The target is the contact-dependent growth inhibition system immunity protein from Micromonospora.

Here is its sequence: MATIEQLERDVWPDPGPDDTSLIRRCTELRRKPVAEFTVEDLRIMLGQQIGVSVLLPLAVQVLLRDPLAEGDYYPGDLLRNVLRLPDSEWSSLRTERKRLASVLAQLVAGPPFSDPDLKPRDLNRELRDVMMRFVADESGSRSIRRAEVRGQRSKGSSRGR

And here is our starting minibinder: GIEELLEILKILLEMVQNSPDFDGDLREDTVGNIRLQIDNSEEFLSEESTEEDEKSHYKLVLKFIRKILAIMKRAKREKEEREAEEGGQ

Here is the predicted structure of the unmutated complex.
Amino acid sequence: MATIEQLERDVWPDPGPDDTSLIRRCTELRRKPVAEFTVEDLRIMLGQQIGVSVLLPLAVQVLLRDPLAEGDYYPGDLLRNVLRLPDSEWSSLRTERKRLASVLAQLVAGPPFSDPDLKPRDLNRELRDVMMRFVADESGSRSIRRAEVRGQRSKGSSRGR
Amino acid sequence: GIEELLEILKILLEMVQNSPDFDGDLREDTVGNIRLQIDNSEEFLSEESTEEDEKSHYKLVLKFIRKILAIMKRAKREKEEREAEEGGQ
Repeated sequence: MATIEQLERDVWPDPGPDDTSLIRRCTELRRKPVAEFTVEDLRIMLGQQIGVSVLLPLAVQVLLRDPLAEGDYYPGDLLRNVLRLPDSEWSSLRTERKRLASVLAQLVAGPPFSDPDLKPRDLNRELRDVMMRFVADESGSRSIRRAEVRGQRSKGSSRGR
Repeated sequence: GIEELLEILKILLEMVQNSPDFDGDLREDTVGNIRLQIDNSEEFLSEESTEEDEKSHYKLVLKFIRKILAIMKRAKREKEEREAEEGGQ
């Protein structure tokens, strides 16, 4: 029932004759009930970074069940678009980010995939790279936070001034 | 084999790059995804592989090719529908 247009309270103008087919499709998808979104709908919108606050939580639920969910192109084409989103889009979804990173770490470690014919070598290089970076960034975030806590304690000892 | 599918991917890339049925955004998206698959298949061919790995990769690329052909058909249909609406008034 709810649409991105309604949830964002932002009505895009109807597309004109000079708008691309991708802009026309995104405008239509902003008016589509989010409960009816397909994997391809999510792939398109998140690739264009449209409706991200609404759609990212939904896409994560899809990817937690099937990280290689496939839109119109290849296994993991939704995942690729999700993993390329700016880090700021995850600020309110830290738990979801950790869960996704955990699933991806298992996937990188090796099969089985949900499709038994799919092998790790069948994933394109960019997808493999963004997956590994996403997983590493989650681990590195923990290390950075520990360093920041120690730095705060050092600041507290500046009373010699 | 996979070499033949790779040649087909390169032909599809050229066709999409030059097709009047694609607007700039759709063309960029489709070209980008074809290039990713070309890179993936070139990497596959550069390494040793088992017969099972070759079968898996072949099926994947063939399925991808069918998806690109479907996108091309849809782009042509949507272009024709827009032109009919403009000219049919």

All the structures and outcomes we discuss come from computed predictions, not from measurements.

## Candidate 1: positions 40 and 47

We begin with two binder edits, p.Asn40Asp and p.Glu47Asp, which together rank worse than the start. In helix 2, position 40 trades a hydrogen bond to the target's Asp122 backbone for one to its Arg125 backbone. The shortened loop residue 47 loses its salt bridge to target Arg121, and binder Glu43 and Phe44 also lose polar contacts. We can't assign the cost to either edit alone.

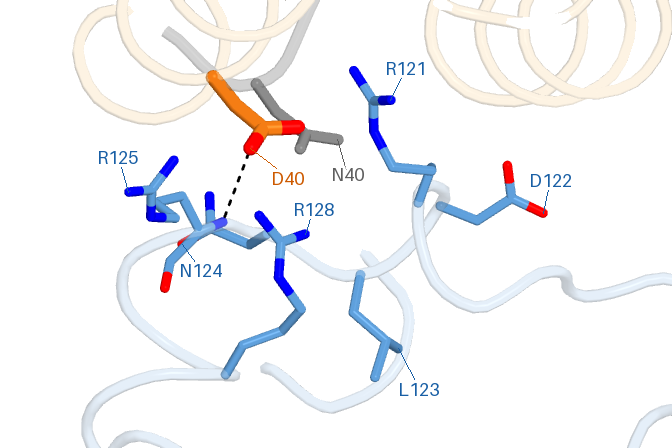
Here is p.Asn40Asp, with the old side chain gray, the new one orange, and target residues including Asp122 and Arg125 blue. Each close-up shows one of several predicted models, with close polar atoms joined by dashes; a bond that most other predictions lack is treated as absent in the text.

## Candidate 2: position 64

Back on the starting design, p.Phe64His ranks far worse. The original phenylalanine, in helix 3, rests against target Tyr73. Histidine is smaller and more polar, so it may suit that ring poorly, but the complex can't be modelled reliably enough to tell.

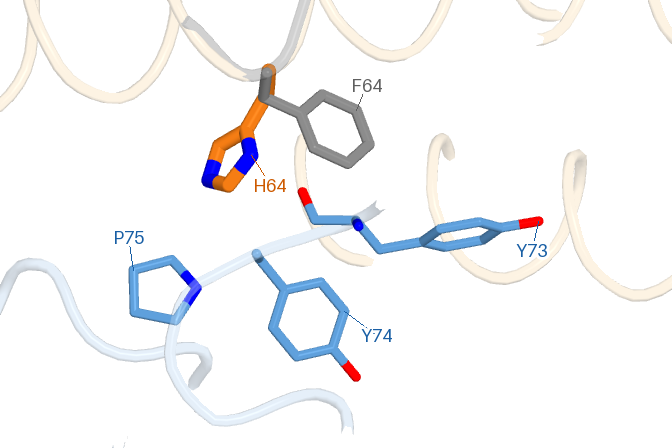
We see p.Phe64His with target Tyr73, Tyr74 and Pro75.

## Candidate 3: position 44

The edit p.Phe44Met is computed to be unfavorable. Binder Phe44, in helix 2, lies against target Arg121 and hydrogen-bonds to it through its own backbone. A flat ring may support arginine better than a flexible chain does, though methionine's placement is too uncertain to confirm this.

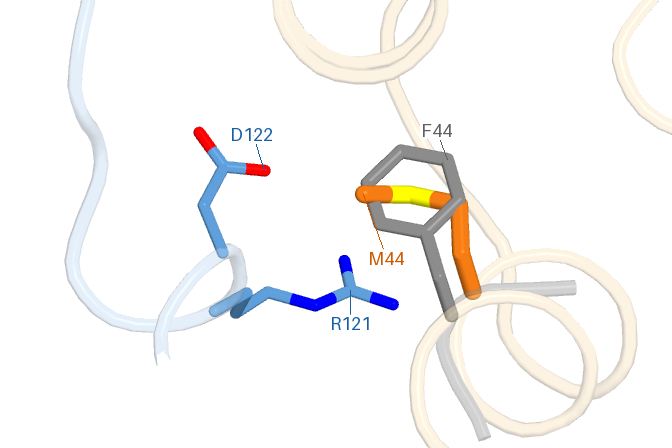
This is p.Phe44Met beside target Arg121 and Asp122.

## Candidate 4: position 64

With p.Phe64Val, binding is predicted to diminish sharply, and again we have no dependable structure. Valine is hydrophobic, so that property alone seems insufficient. Alongside histidine, it suggests that contact with target Tyr73 calls for a large, nonpolar ring.

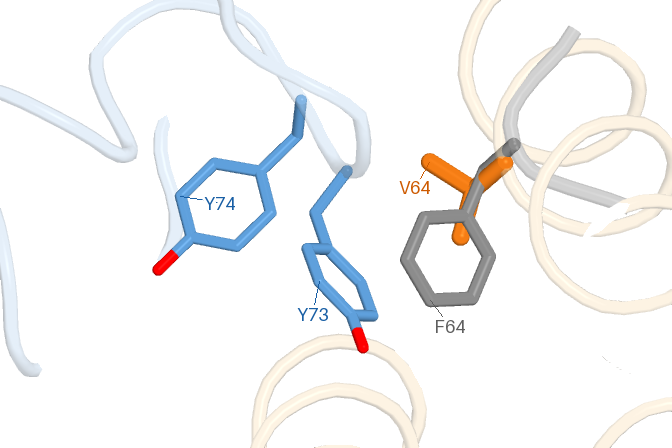
Target Tyr73 and Tyr74 appear with p.Phe64Val.

## Candidate 5: positions 48 and 67

Combining p.Glu48Trp with p.Lys67Tyr ranks far worse. Originally, the loop backbone of binder Glu48 hydrogen-bonds to target Arg121. Binder Lys67, in helix 3, pairs with the target's Glu70, bonds to its Gly71 backbone and touches its Asp72 and Tyr73. Removing a positive charge from that acidic loop could be costly, but the edits come together and the new arrangement is uncertain.

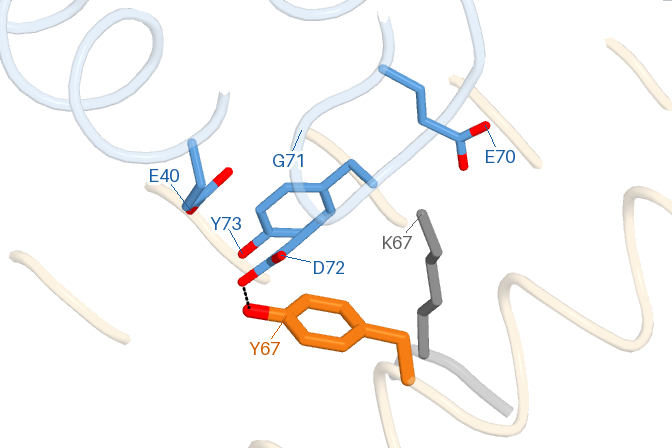
We see p.Lys67Tyr with target Glu70, Gly71, Asp72 and Tyr73.

## Candidate 6: position 25

Next, p.Asp25Met is predicted to diminish binding. This helix 2 aspartate hydrogen-bonds to target Thr20 and touches target Leu22. Methionine lies against the target's Leu22 and Ile23 but leaves Thr20, and the hydrophobic contact apparently doesn't repay the lost bond.

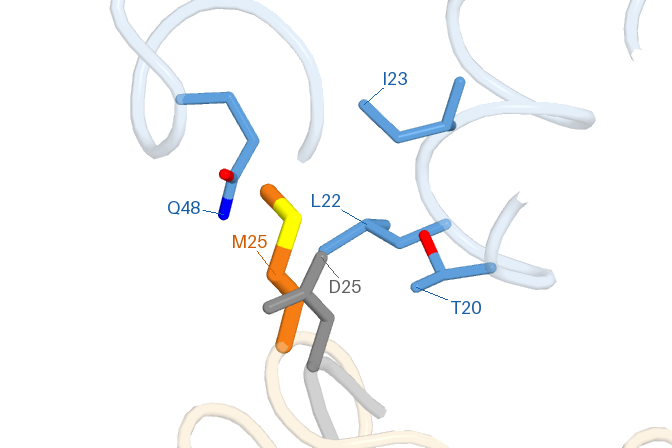
Here is p.Asp25Met near target Thr20, Leu22 and Ile23.

## Candidate 7: position 36

Also in helix 2, p.Leu36Lys ranks worse. Leucine touches the target's oppositely charged Arg80 and Glu126. Lysine gains a salt bridge to Glu126 but brings its charge near Arg80, while binder Asn33 loses contact with target Tyr74. Those costs plausibly outweigh the new bridge.

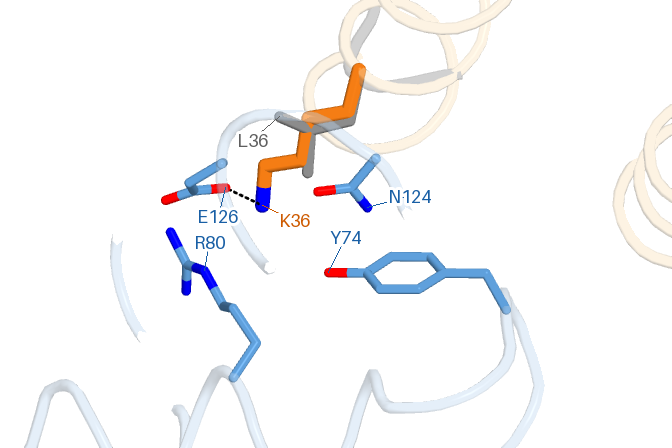
This is p.Leu36Lys among target Tyr74, Arg80, Asn124 and Glu126.

## Candidate 8: position 60

In helix 3, p.Leu60Tyr is predicted to boost binding greatly. Tyrosine keeps leucine's contacts with target Pro75 and Asp122, reaches target Leu118, and hydrogen-bonds to the Asp122 backbone. The larger ring seems to fill this site better, even though binder Asn33 lets go of target Tyr74. This becomes the best design so far.

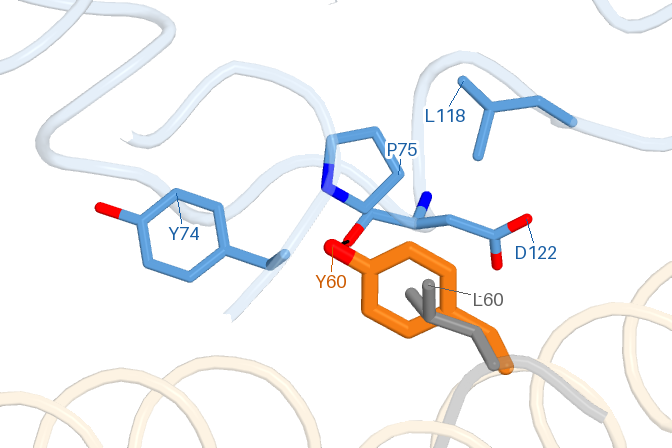
We see p.Leu60Tyr with target Tyr74, Pro75, Leu118 and Asp122.

## Candidate 9: position 43

On that new background, p.Glu43Gly is computed to be strongly unfavorable. It removes salt bridges to target Arg125 and Arg128, and a new bridge from binder Asp39 to Arg125 evidently doesn't compensate. Glycine may also loosen helix 2.

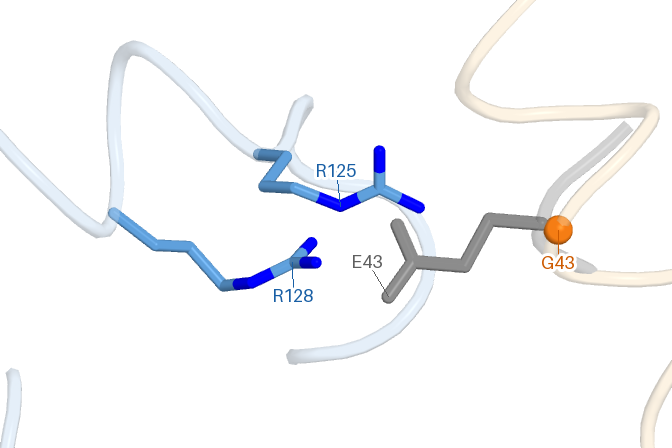
Target Arg125 and Arg128 appear with p.Glu43Gly.

## Candidate 10: positions 53 and 71

Two helix 3 edits, p.Asp53Glu and p.Ile71Val, together rank better. Position 53 still pairs with target Arg121, position 71 still touches target Tyr73, and binder Arg82 now rests against target Arg24. These contacts don't clearly explain the gain or tell us which edit matters. We carry both forward, along with Tyr60.

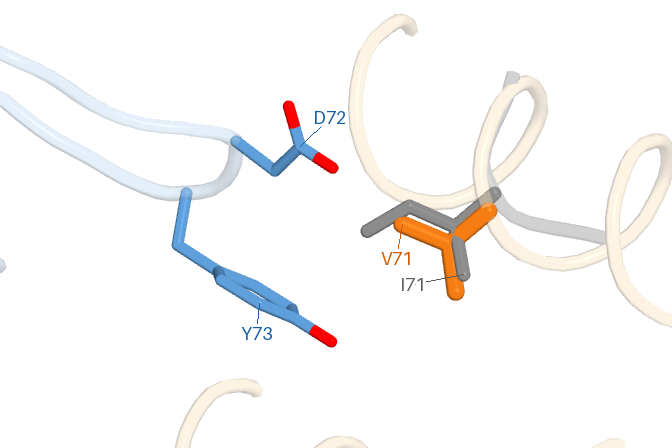
Here is p.Ile71Val beside target Asp72 and Tyr73.

## Candidate 11: position 52

The charge reversal p.Glu52Lys ranks far worse than the best design so far. A salt bridge from helix 3 to target Lys119 gives way to neighboring positive charges, so repulsion probably replaces attraction. Binder Arg82 also stops resting against target Arg24.

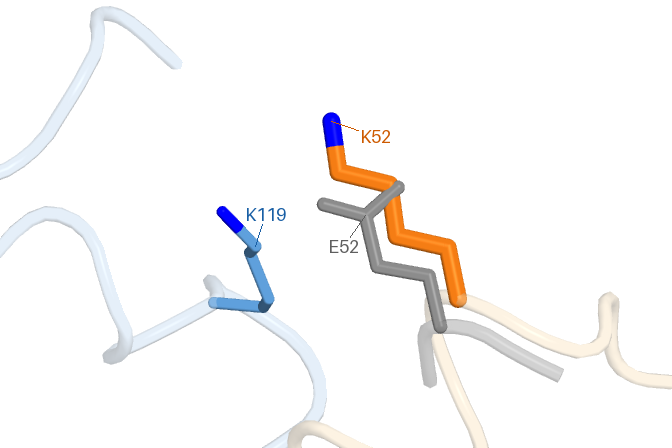
This is p.Glu52Lys with target Lys119.

## Candidate 12: position 60

Now p.Tyr60Glu is predicted to diminish binding severely. Glutamate still touches target Leu118 and Asp122 but loses target Pro75. It also puts a negative charge beside that aspartate, which likely compounds the loss of the ring.

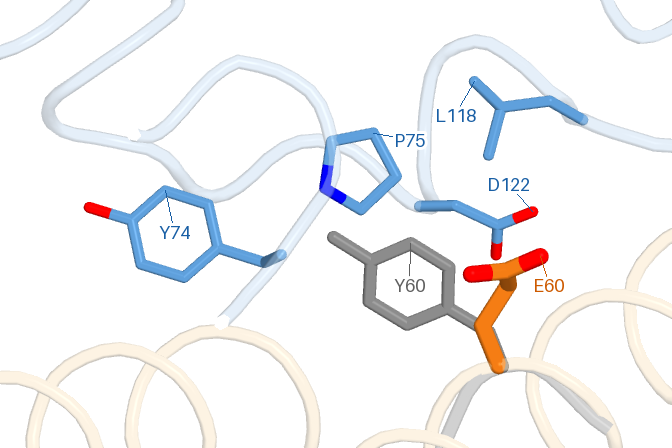
We see p.Tyr60Glu near target Pro75, Leu118 and Asp122.

## Candidate 13: positions 48 and 53

The pair p.Glu48Leu and p.Glu53Arg is computed to be highly unfavorable. Target Arg121 now faces a like charge at binder position 53, where it had a salt bridge, and loses its hydrogen bonds to the binder backbone at 44 and 48. The network around this arginine seems to unravel, though we can't separate the edits.

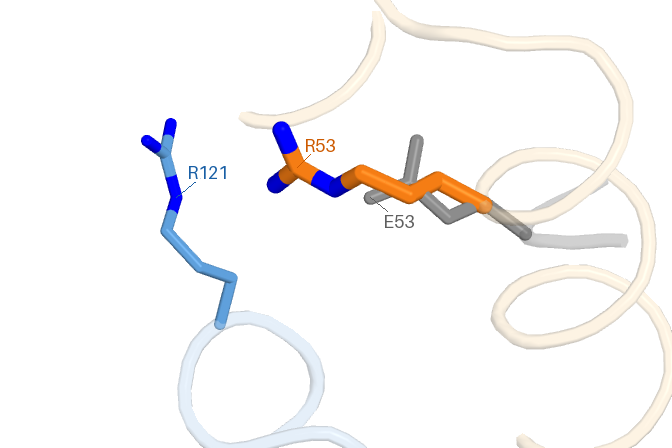
Target Arg121 appears with p.Glu53Arg.

## Candidate 14: position 53

On its own, p.Glu53Gln ranks far worse. Glutamine has nearly glutamate's shape and hydrogen-bonds to target Arg121, but can't form the salt bridge, which suggests that the charge itself matters. Elsewhere, binder Glu43 loses its bridge to target Arg125, and binder Ser56 leaves target Lys119.

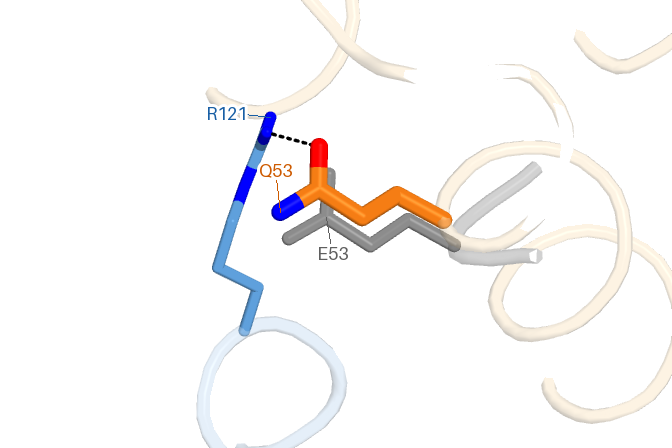
Here is p.Glu53Gln beside target Arg121.

## Candidate 15: position 59

With p.Lys59Ile, the ranking is essentially unchanged. This helix 3 lysine pairs with target Asp117 in the starting design but only grazes it in the best design so far, so there is probably little to lose. Isoleucine finds no lasting partner, and binder Lys63 loses its bridge to target Glu70. We keep Lys59.

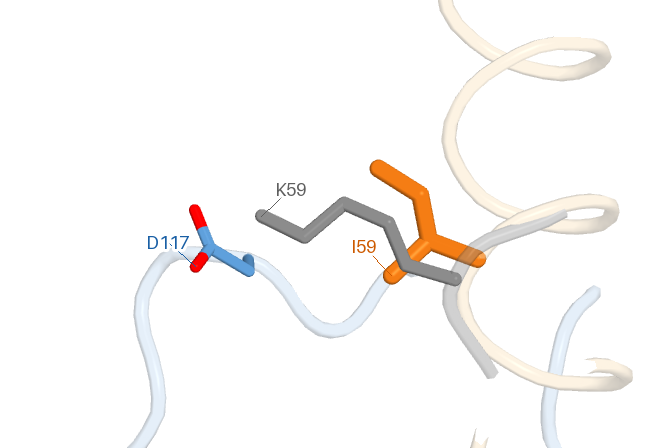
This is p.Lys59Ile with target Asp117.

## Candidate 16: position 40

The edit p.Asn40Gln is predicted to diminish binding greatly. The longer amide moves its hydrogen bond from the target's Asp122 backbone to its Arg121 backbone, and also reaches target Leu123 and Arg128. Those added contacts don't explain the drop. Since aspartate also gave up the Asp122 bond, asparagine's exact geometry may matter.

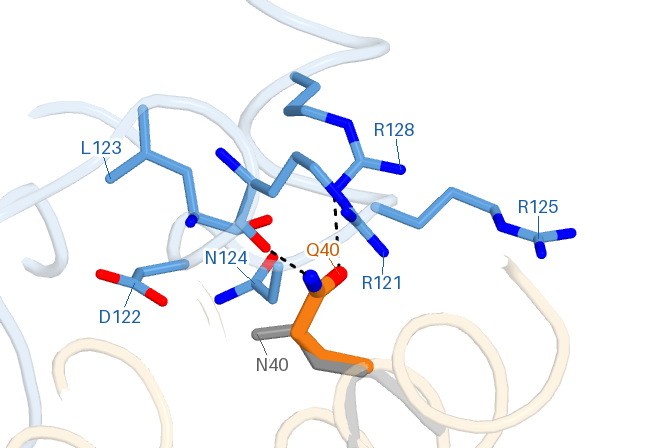
We see p.Asn40Gln with target Arg121 through Arg125, plus Arg128.

## Candidate 17: position 60

Computed against the best design so far, p.Tyr60Ile is strongly unfavorable. Like glutamate, isoleucine keeps target Leu118 and Asp122 but misses target Pro75, this time without adding charge. Binder His57 also loses its hydrogen bond to Asp122, while binder Asn40 gains one to the target's Arg121 backbone. Since leucine misses Leu118 instead, tyrosine's advantage may lie in spanning the whole site.

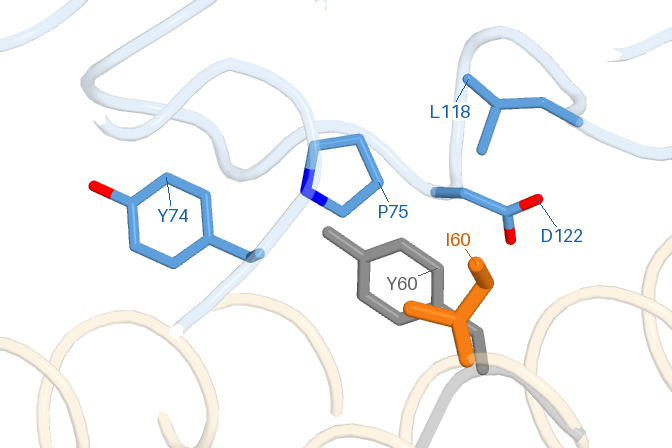
Target Pro75, Leu118 and Asp122 appear with p.Tyr60Ile.

## Candidate 18: position 29

In helix 2, p.Asp29Glu ranks better. Glutamate keeps the salt bridge to target Arg43 while lying against target Tyr73 and hydrogen-bonding to it. Aspartate makes that hydrogen bond in the starting design but not in the best design so far, so the extra length may help serve both partners. We keep this edit.

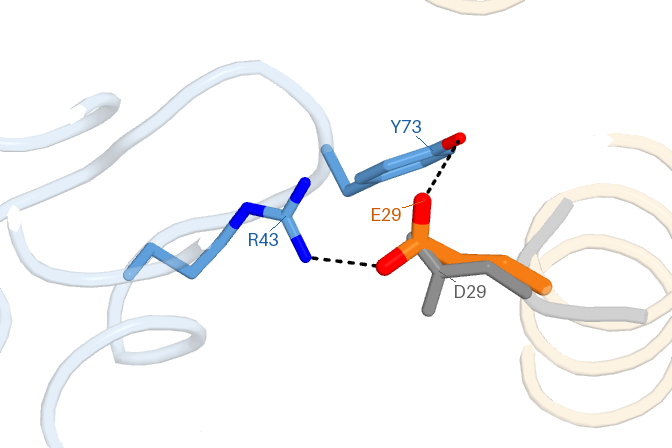
Here is p.Asp29Glu with target Arg43 and Tyr73.

## What this target wants

Our best design overall carries p.Asp29Glu, p.Asp53Glu, p.Leu60Tyr and p.Ile71Val. It ranks far better than the start, and its interface is predicted with confidence.

Here is its sequence: GIEELLEILKILLEMVQNSPDFDGDLREETVGNIRLQIDNSEEFLSEESTEEEEKSHYKYVLKFIRKILAVMKRAKREKEEREAEEGGQ

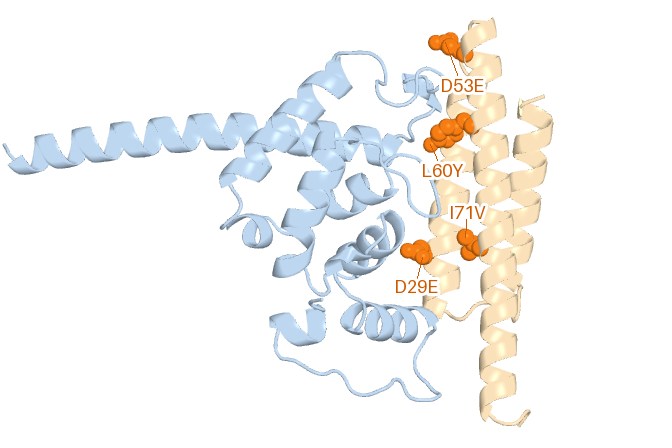
The whole final complex shows the target in pale blue, the binder in pale orange, and side chains that differ from the start as orange spheres.

So what do the predictions favor? First, they favor aromatic rings on the binder: Tyr60 spanning the target's Pro75, Leu118 and Asp122, and Phe44 against its Arg121. They also favor keeping binder Phe64, although its initial contact with target Tyr73 is absent from the final interface.

Second, they favor matched charges. The binder's glutamates at 29, 43 and 53 meet target Arg43, the Arg125 and Arg128 pair, and Arg121, respectively. Glutamate is also preferred to lysine at 52, though its bridge doesn't persist in the final model. Binder Glu47 and Lys67 look well matched too, but we've only seen them changed in paired edits.

Third, they favor short hydrogen-bonding side chains, with binder Asp25 at target Thr20 and binder Asn40 at the target's Asp122 backbone.

The predictions steer us away from shrinking those rings, stripping those acids, or placing like charges beside the target's Arg80, Lys119, Arg121 or Asp122. And as glutamine at 40 reminds us, extra contacts alone need not improve predicted binding.